Engineer: How does a nanobody grip a site where oily side chains lie right beside charged and polar ones? The target is NrdH-redoxin from Micromonospora.

Target sequence: MITKLFTFGYGQTCPFTGRKLDDHYATITAATEAECTALMVNLFGAGWAFPYDTPEAAGVDRFGLTEHLRLTVGPAADASREAP

Starting nanobody: QVQLQESGGGLVQPGGSLRLSCTASESTSRIYLMGWYRQISGKERELVARILLEDGMTDYSDSVKGRFTITRDNTKNTVYLQMNSLKRGDTAVYYCNANRLGSGSVDNIWGQGTQVTVSS

Analyst: It has to cover nonpolar surface while giving buried polar groups a partner. At the start, the binder's CDR1 loop meets the target's helical E35, L39, N42 and L43. CDR2 lies against the target's loop residue F16 and the strand around L71, while CDR3 reaches the helical face too. Numbering is sequential along each chain, with no antibody scheme. Every structure and outcome here is computed, and none is measured.

Engineer: What happens with Y to F at position 32 and D to I at position 55?

Analyst: The pair is predicted to boost binding and becomes the working design. In CDR1, Y32 hydrogen-bonds to the target's N42 and packs against L39, L43, L71 and V73. F32 gives up that bond and L71, but rests against the others, including N42. In CDR2, I55 grazes the target's L69 and R70, where D55 only grazed L69. Less polarity may suit this surface, though neither substitution can be credited alone.

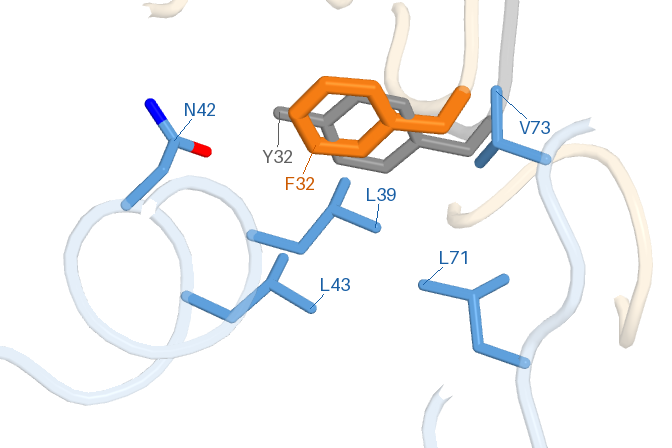
Y to F at position 32 near the target's L39, N42, L43, L71 and V73, with the old side chain gray, the new one orange and target residues blue. In every panel, a dashed line is a polar contact in that particular model; the text counts only contacts that most of the models share.

Engineer: And R to Q at position 50?

Analyst: That is predicted to be severely damaging. R50 in CDR2 lies against the target's F16, whereas the glutamine candidate has no reliable placement. Arginine may support this region in a way the shorter, neutral side chain cannot.

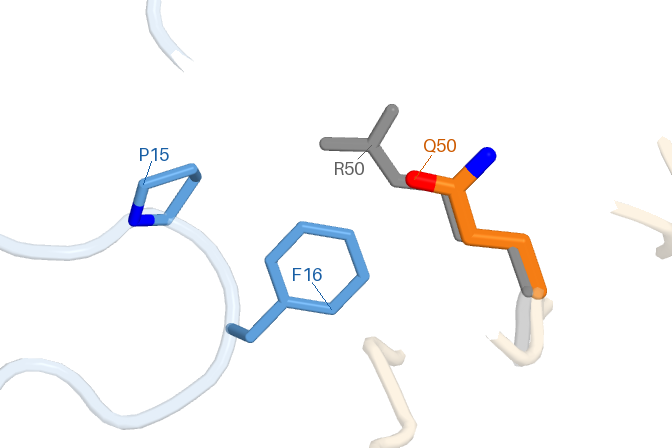
R to Q at position 50, overlaid on the earlier pose near the target's P15 and F16.

Engineer: What about L to Q at position 52?

Analyst: It is predicted to diminish binding sharply. L52 in CDR2 nestles against the target's F16 and L43. With glutamine the binder docks differently, and Q52 hydrogen-bonds to the target's R19 and the backbone of H68. An amide seems a poor replacement for leucine between those nonpolar groups.

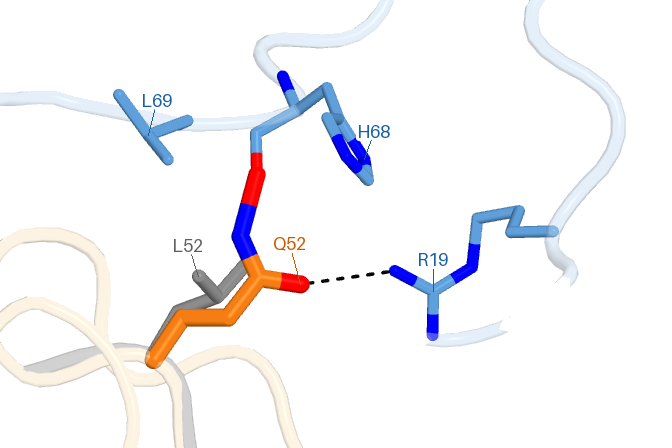
L to Q at position 52, with the old binder overlaid on the new pose near the target's R19, H68 and L69.

Engineer: Suppose we combine T to S at position 58 with S to R at position 103.

Analyst: Together they are predicted to be tolerated, with no real gain, so the working design stays. Before and after, position 58 in CDR2 only brushes the target's F16, and position 103 in CDR3 only brushes its E35. The arginine forms no salt bridge there.

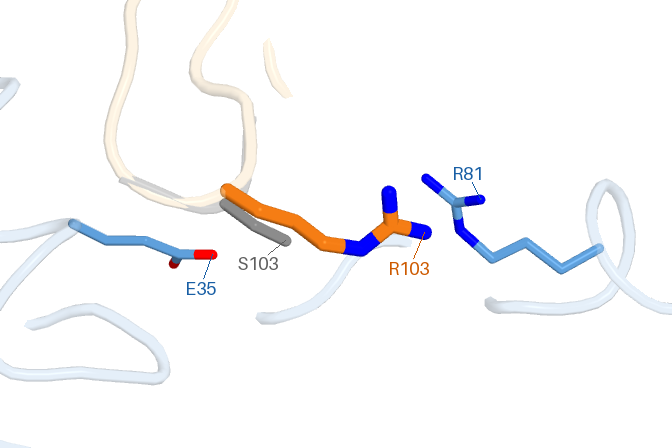
S to R at position 103, with the target's E35 and R81.

Engineer: How does E to Q at position 54 fare?

Analyst: This substitution is predicted to be advantageous and is carried forward. Like the glutamate, Q54 in CDR2 packs against the target's L71 and hydrogen-bonds to the backbone of T72, though it no longer packs on T72. The binder's I55 now reaches L71 too. A neutral amide probably costs less to tuck against this strand than a carboxylate.

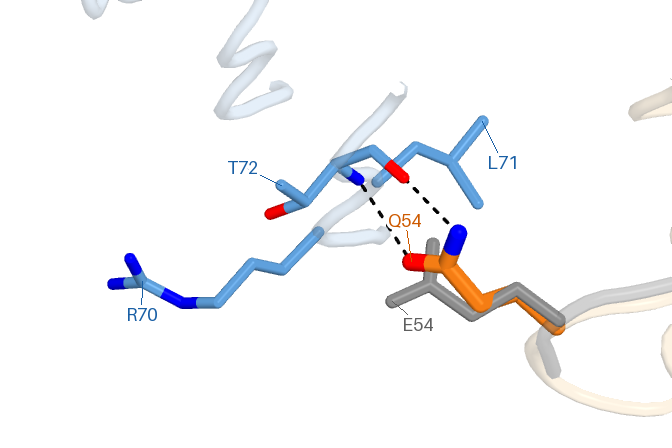
E to Q at position 54, beside the target's R70, L71 and T72.

Engineer: Take V to L at position 106.

Analyst: Leucine is predicted to diminish binding, so valine stays. Both touch the target's A38 and N42 from CDR3, and the contacts don't explain the difference.

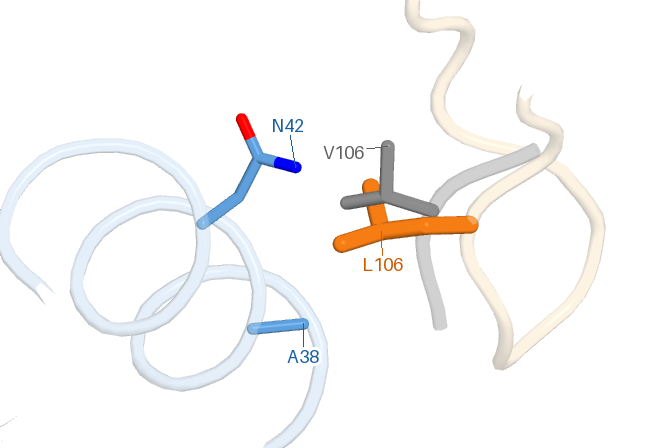
V to L at position 106, beside the target's A38 and N42.

Engineer: What of L to Y at position 52 with D to Y at position 59?

Analyst: The combination is predicted to be very damaging. These CDR2 positions keep their partners on the target, F16 and L43 for 52 and F16 for 59, while the binder's I55 loses the target's L71. The rings may crowd the area, but their effects can't be separated.

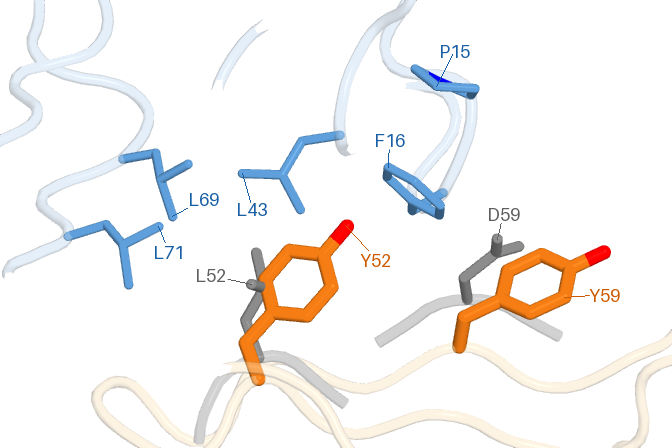
L to Y at position 52 and D to Y at position 59, with the target's F16, L43, L69 and L71.

Engineer: And S to Y at position 103?

Analyst: It is predicted to leave binding about the same and isn't adopted. Serine skims the target's E35, while tyrosine reaches its R81 and E82 and hydrogen-bonds to the R81 backbone. Those residues lie near the end of the chain shown, where mobility might make contacts worth little.

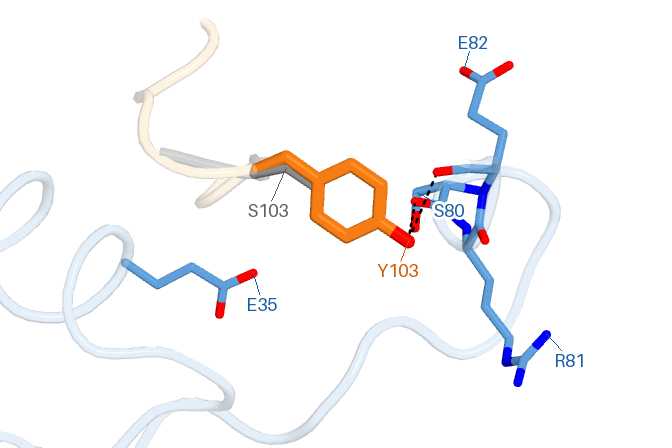
S to Y at position 103, with the target's E35, R81 and E82.

Engineer: What does Q to I at position 54 do?

Analyst: It is predicted to be damaging. Isoleucine still touches the target's L71, but its side chain cannot hydrogen-bond to the T72 backbone, and the binder's I55 slips off L71. Since glutamine outperforms both glutamate and isoleucine, the position appears to prefer polarity without charge.

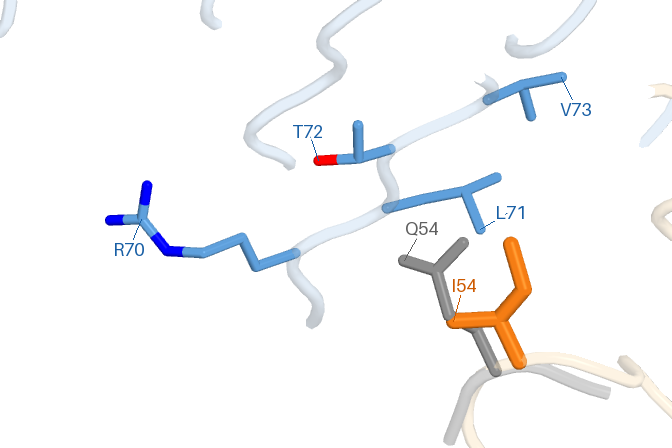
Q to I at position 54, along the target's R70, L71, T72 and V73.

Engineer: How about L to W at position 33?

Analyst: Tryptophan is predicted to boost binding and joins the working design. L33 in CDR1 touches only the target's F16. W33 spans F16 and L43 and hydrogen-bonds to N42, so its broad ring and NH plausibly suit this mixed patch. The binder's neighboring residues adjust: S29 gains a backbone hydrogen bond with the target's G74, and L52 reaches L71. Meanwhile R30, F32 and R50 lose their packing against the target's V73, L43 and F16, respectively.

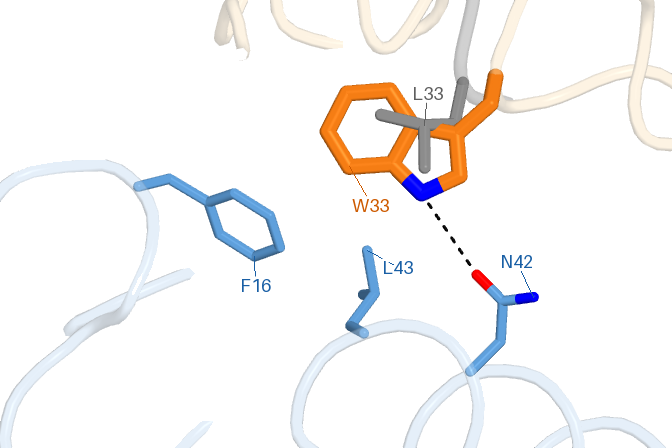
L to W at position 33, with the target's F16, N42 and L43.

Engineer: What is the effect of L to D at position 101?

Analyst: A steep drop in binding is predicted. L101 in CDR3 rests against the target's E35, L39 and V73, and with aspartate no dependable pose emerges. A carboxylate there would likely sit among nonpolar groups and next to another negative charge.

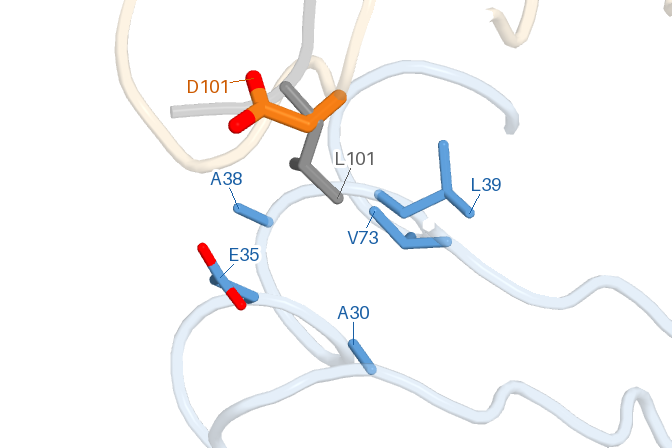
L to D at position 101, with the target's E35, A38, L39 and V73.

Engineer: And I to W at position 55?

Analyst: This candidate is predicted to diminish binding greatly. I55 now packs against the target's L69. W55 spreads over H68, L69 and R70 and hydrogen-bonds to the H68 backbone, but the binder's M57 loses L69. The ring may disturb the fit of CDR2, although the added contacts give little sign of so large a loss.

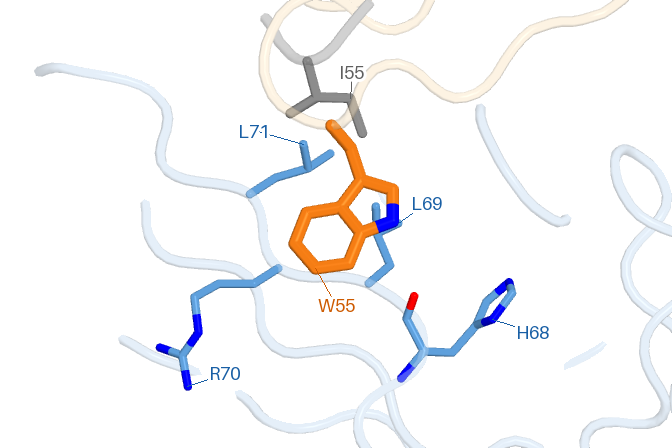
I to W at position 55, along the target's H68, L69, R70 and L71.

Engineer: Consider S to N at position 29 with L to R at position 52.

Analyst: That pairing is predicted to be highly damaging. In the working design, S29 bonds backbone to backbone with the target's G74, and L52 sits against its L43 and L71. The candidate has no convincing pose. Burying a charge between leucines is a plausible cause, but this pair can't establish it.

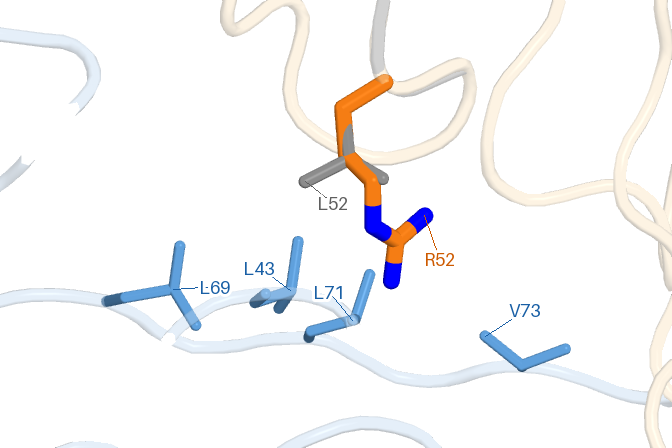
L to R at position 52, overlaid on the earlier pose near the target's L43, L69, L71 and V73.

Engineer: What about T to S at position 28 with W to L at position 33?

Analyst: Together they are predicted to diminish binding, so W33 stays. Position 28 in CDR1 has no lasting target contact either way. L33 keeps the target's F16 but loses L43 and the bond to N42, and the neighboring adjustments reverse. That points to the loss of tryptophan, in line with the earlier single substitution.

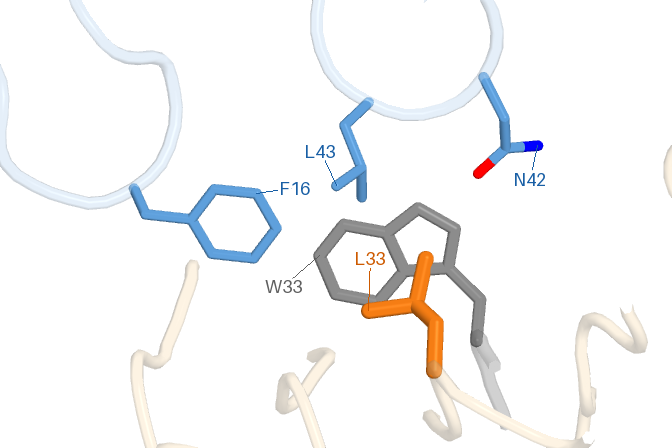
W to L at position 33, with the target's F16, N42 and L43.

Engineer: And L to R at position 52 by itself?

Analyst: Alone, it too is predicted to be severely damaging. Leucine's fit against the target's L43 and L71 gives way to an uncertain pose, so arginine suffices without any change at 29. Taken with the glutamine and tyrosine candidates, this suggests a spot suited to a nonpolar side chain of moderate size.

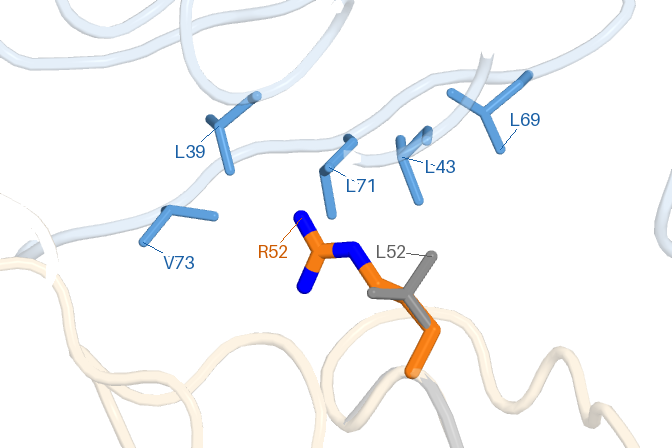
L to R at position 52, overlaid on the earlier pose near the target's L39, L43, L69, L71 and V73.

Engineer: How does D to V at position 59 turn out?

Analyst: Valine is predicted to diminish binding heavily. Both residues touch the target's F16. Elsewhere the binder's M57 loses the target's L69, while Q54 regains a bond to the T72 backbone that is not steady in the working design. These shifts don't clearly explain the loss, but proximity to F16 evidently doesn't guarantee that a nonpolar residue helps.

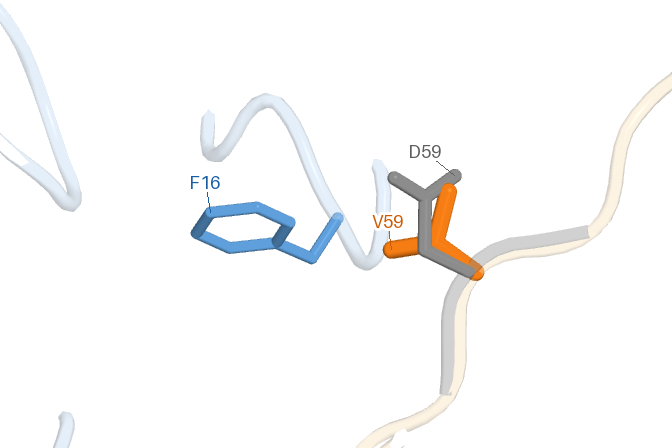
D to V at position 59, with the old binder overlaid on the new pose near the target's F16.

Engineer: Suppose T to S at position 28 comes with S to D at position 103.

Analyst: The pair is predicted to be tolerated but brings no gain, and isn't kept. Position 28 still lacks a steady contact. D103 puts a negative charge near the target's E35, which serine only skims, perhaps with enough water around to soften the repulsion.

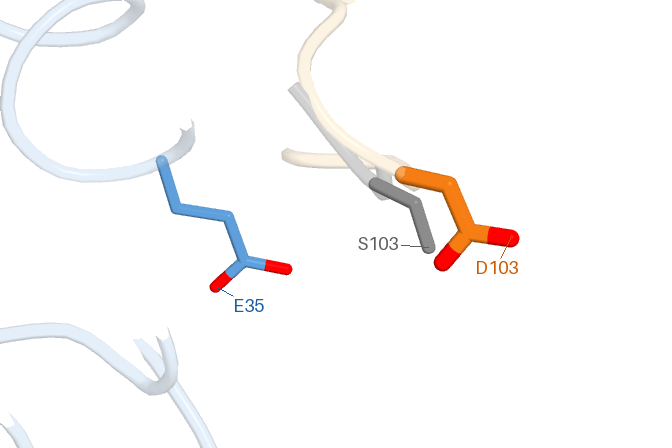
S to D at position 103, near the target's E35.

Engineer: And G to D at position 102?

Analyst: Binding is predicted to be essentially unchanged, so glycine stays. Either residue at this CDR3 position hardly reaches the target's E35. The binder's S103 gains a backbone hydrogen bond to E35, without evident benefit.

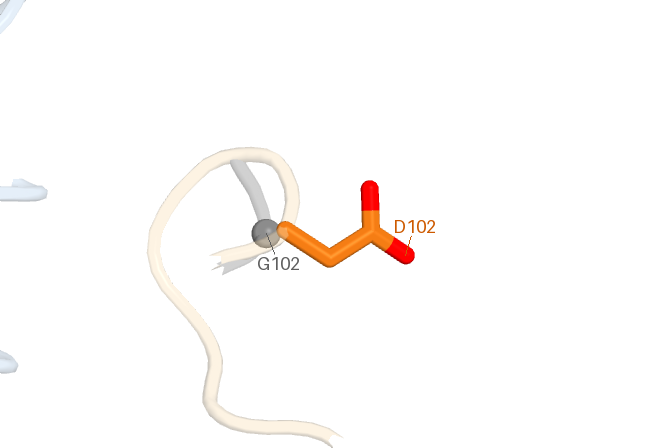
G to D at position 102, with no target residue close enough to be drawn.

Engineer: What happens with R to P at position 50?

Analyst: Proline is predicted to be very damaging. R50 now only grazes the target's F16, yet the candidate has no trustworthy pose. Since glutamine also fares badly, arginine may help shape the binder's own surface, and proline could additionally distort the backbone.

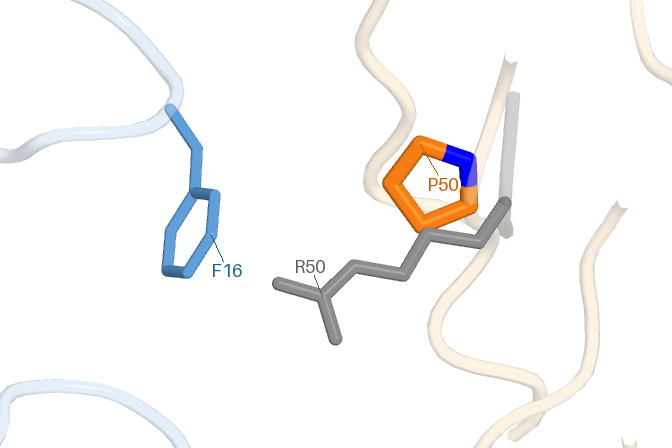
R to P at position 50, overlaid on the earlier pose near the target's F16.

Engineer: Which design comes out best overall?

Analyst: The one with Y to F at position 32, L to W at position 33, E to Q at position 54 and D to I at position 55. It is predicted to bind far better than the start, with a confidently modelled interface.

Final sequence: QVQLQESGGGLVQPGGSLRLSCTASESTSRIFWMGWYRQISGKERELVARILLQIGMTDYSDSVKGRFTITRDNTKNTVYLQMNSLKRGDTAVYYCNANRLGSGSVDNIWGQGTQVTVSS

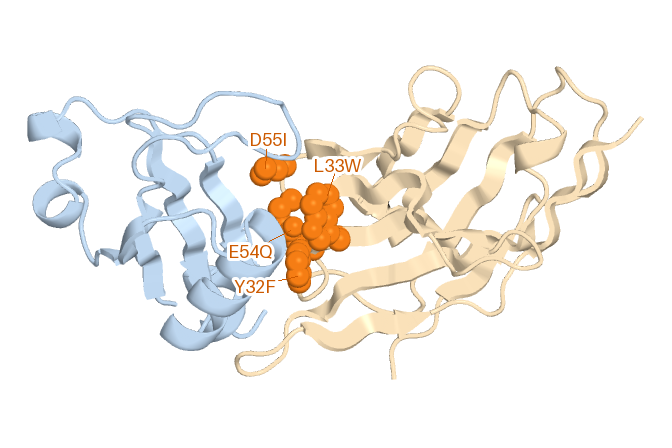
The whole final complex, with the target pale blue, the binder pale orange and side chains that differ from the start as orange spheres.

Engineer: So what does this target want from a binder?

Analyst: The predictions favor well-fitted nonpolar side chains with a few precisely placed polar groups. On the helical face, the binder's W33 links the target's F16, L43 and N42, F32 covers L39, and L101 meets E35, L39 and V73. The binder's R30 forms a salt bridge with the target's E35, and the S29 backbone pairs with G74. Toward the strand, the predictions favor the binder's L52 against the target's L43 and L71, neutral, polar Q54 by L71, and I55 and M57 on L69, though F32 and I55 are supported only as a pair.

They also favor keeping the binder's R50, D59 and V106, for reasons the contacts leave unclear, while positions 102 and 103 accept the substitutions tried without gain. They argue against polar or charged side chains at 52, an acid at 101, a bulky ring at 55, and treating extra contacts as proof of a better fit.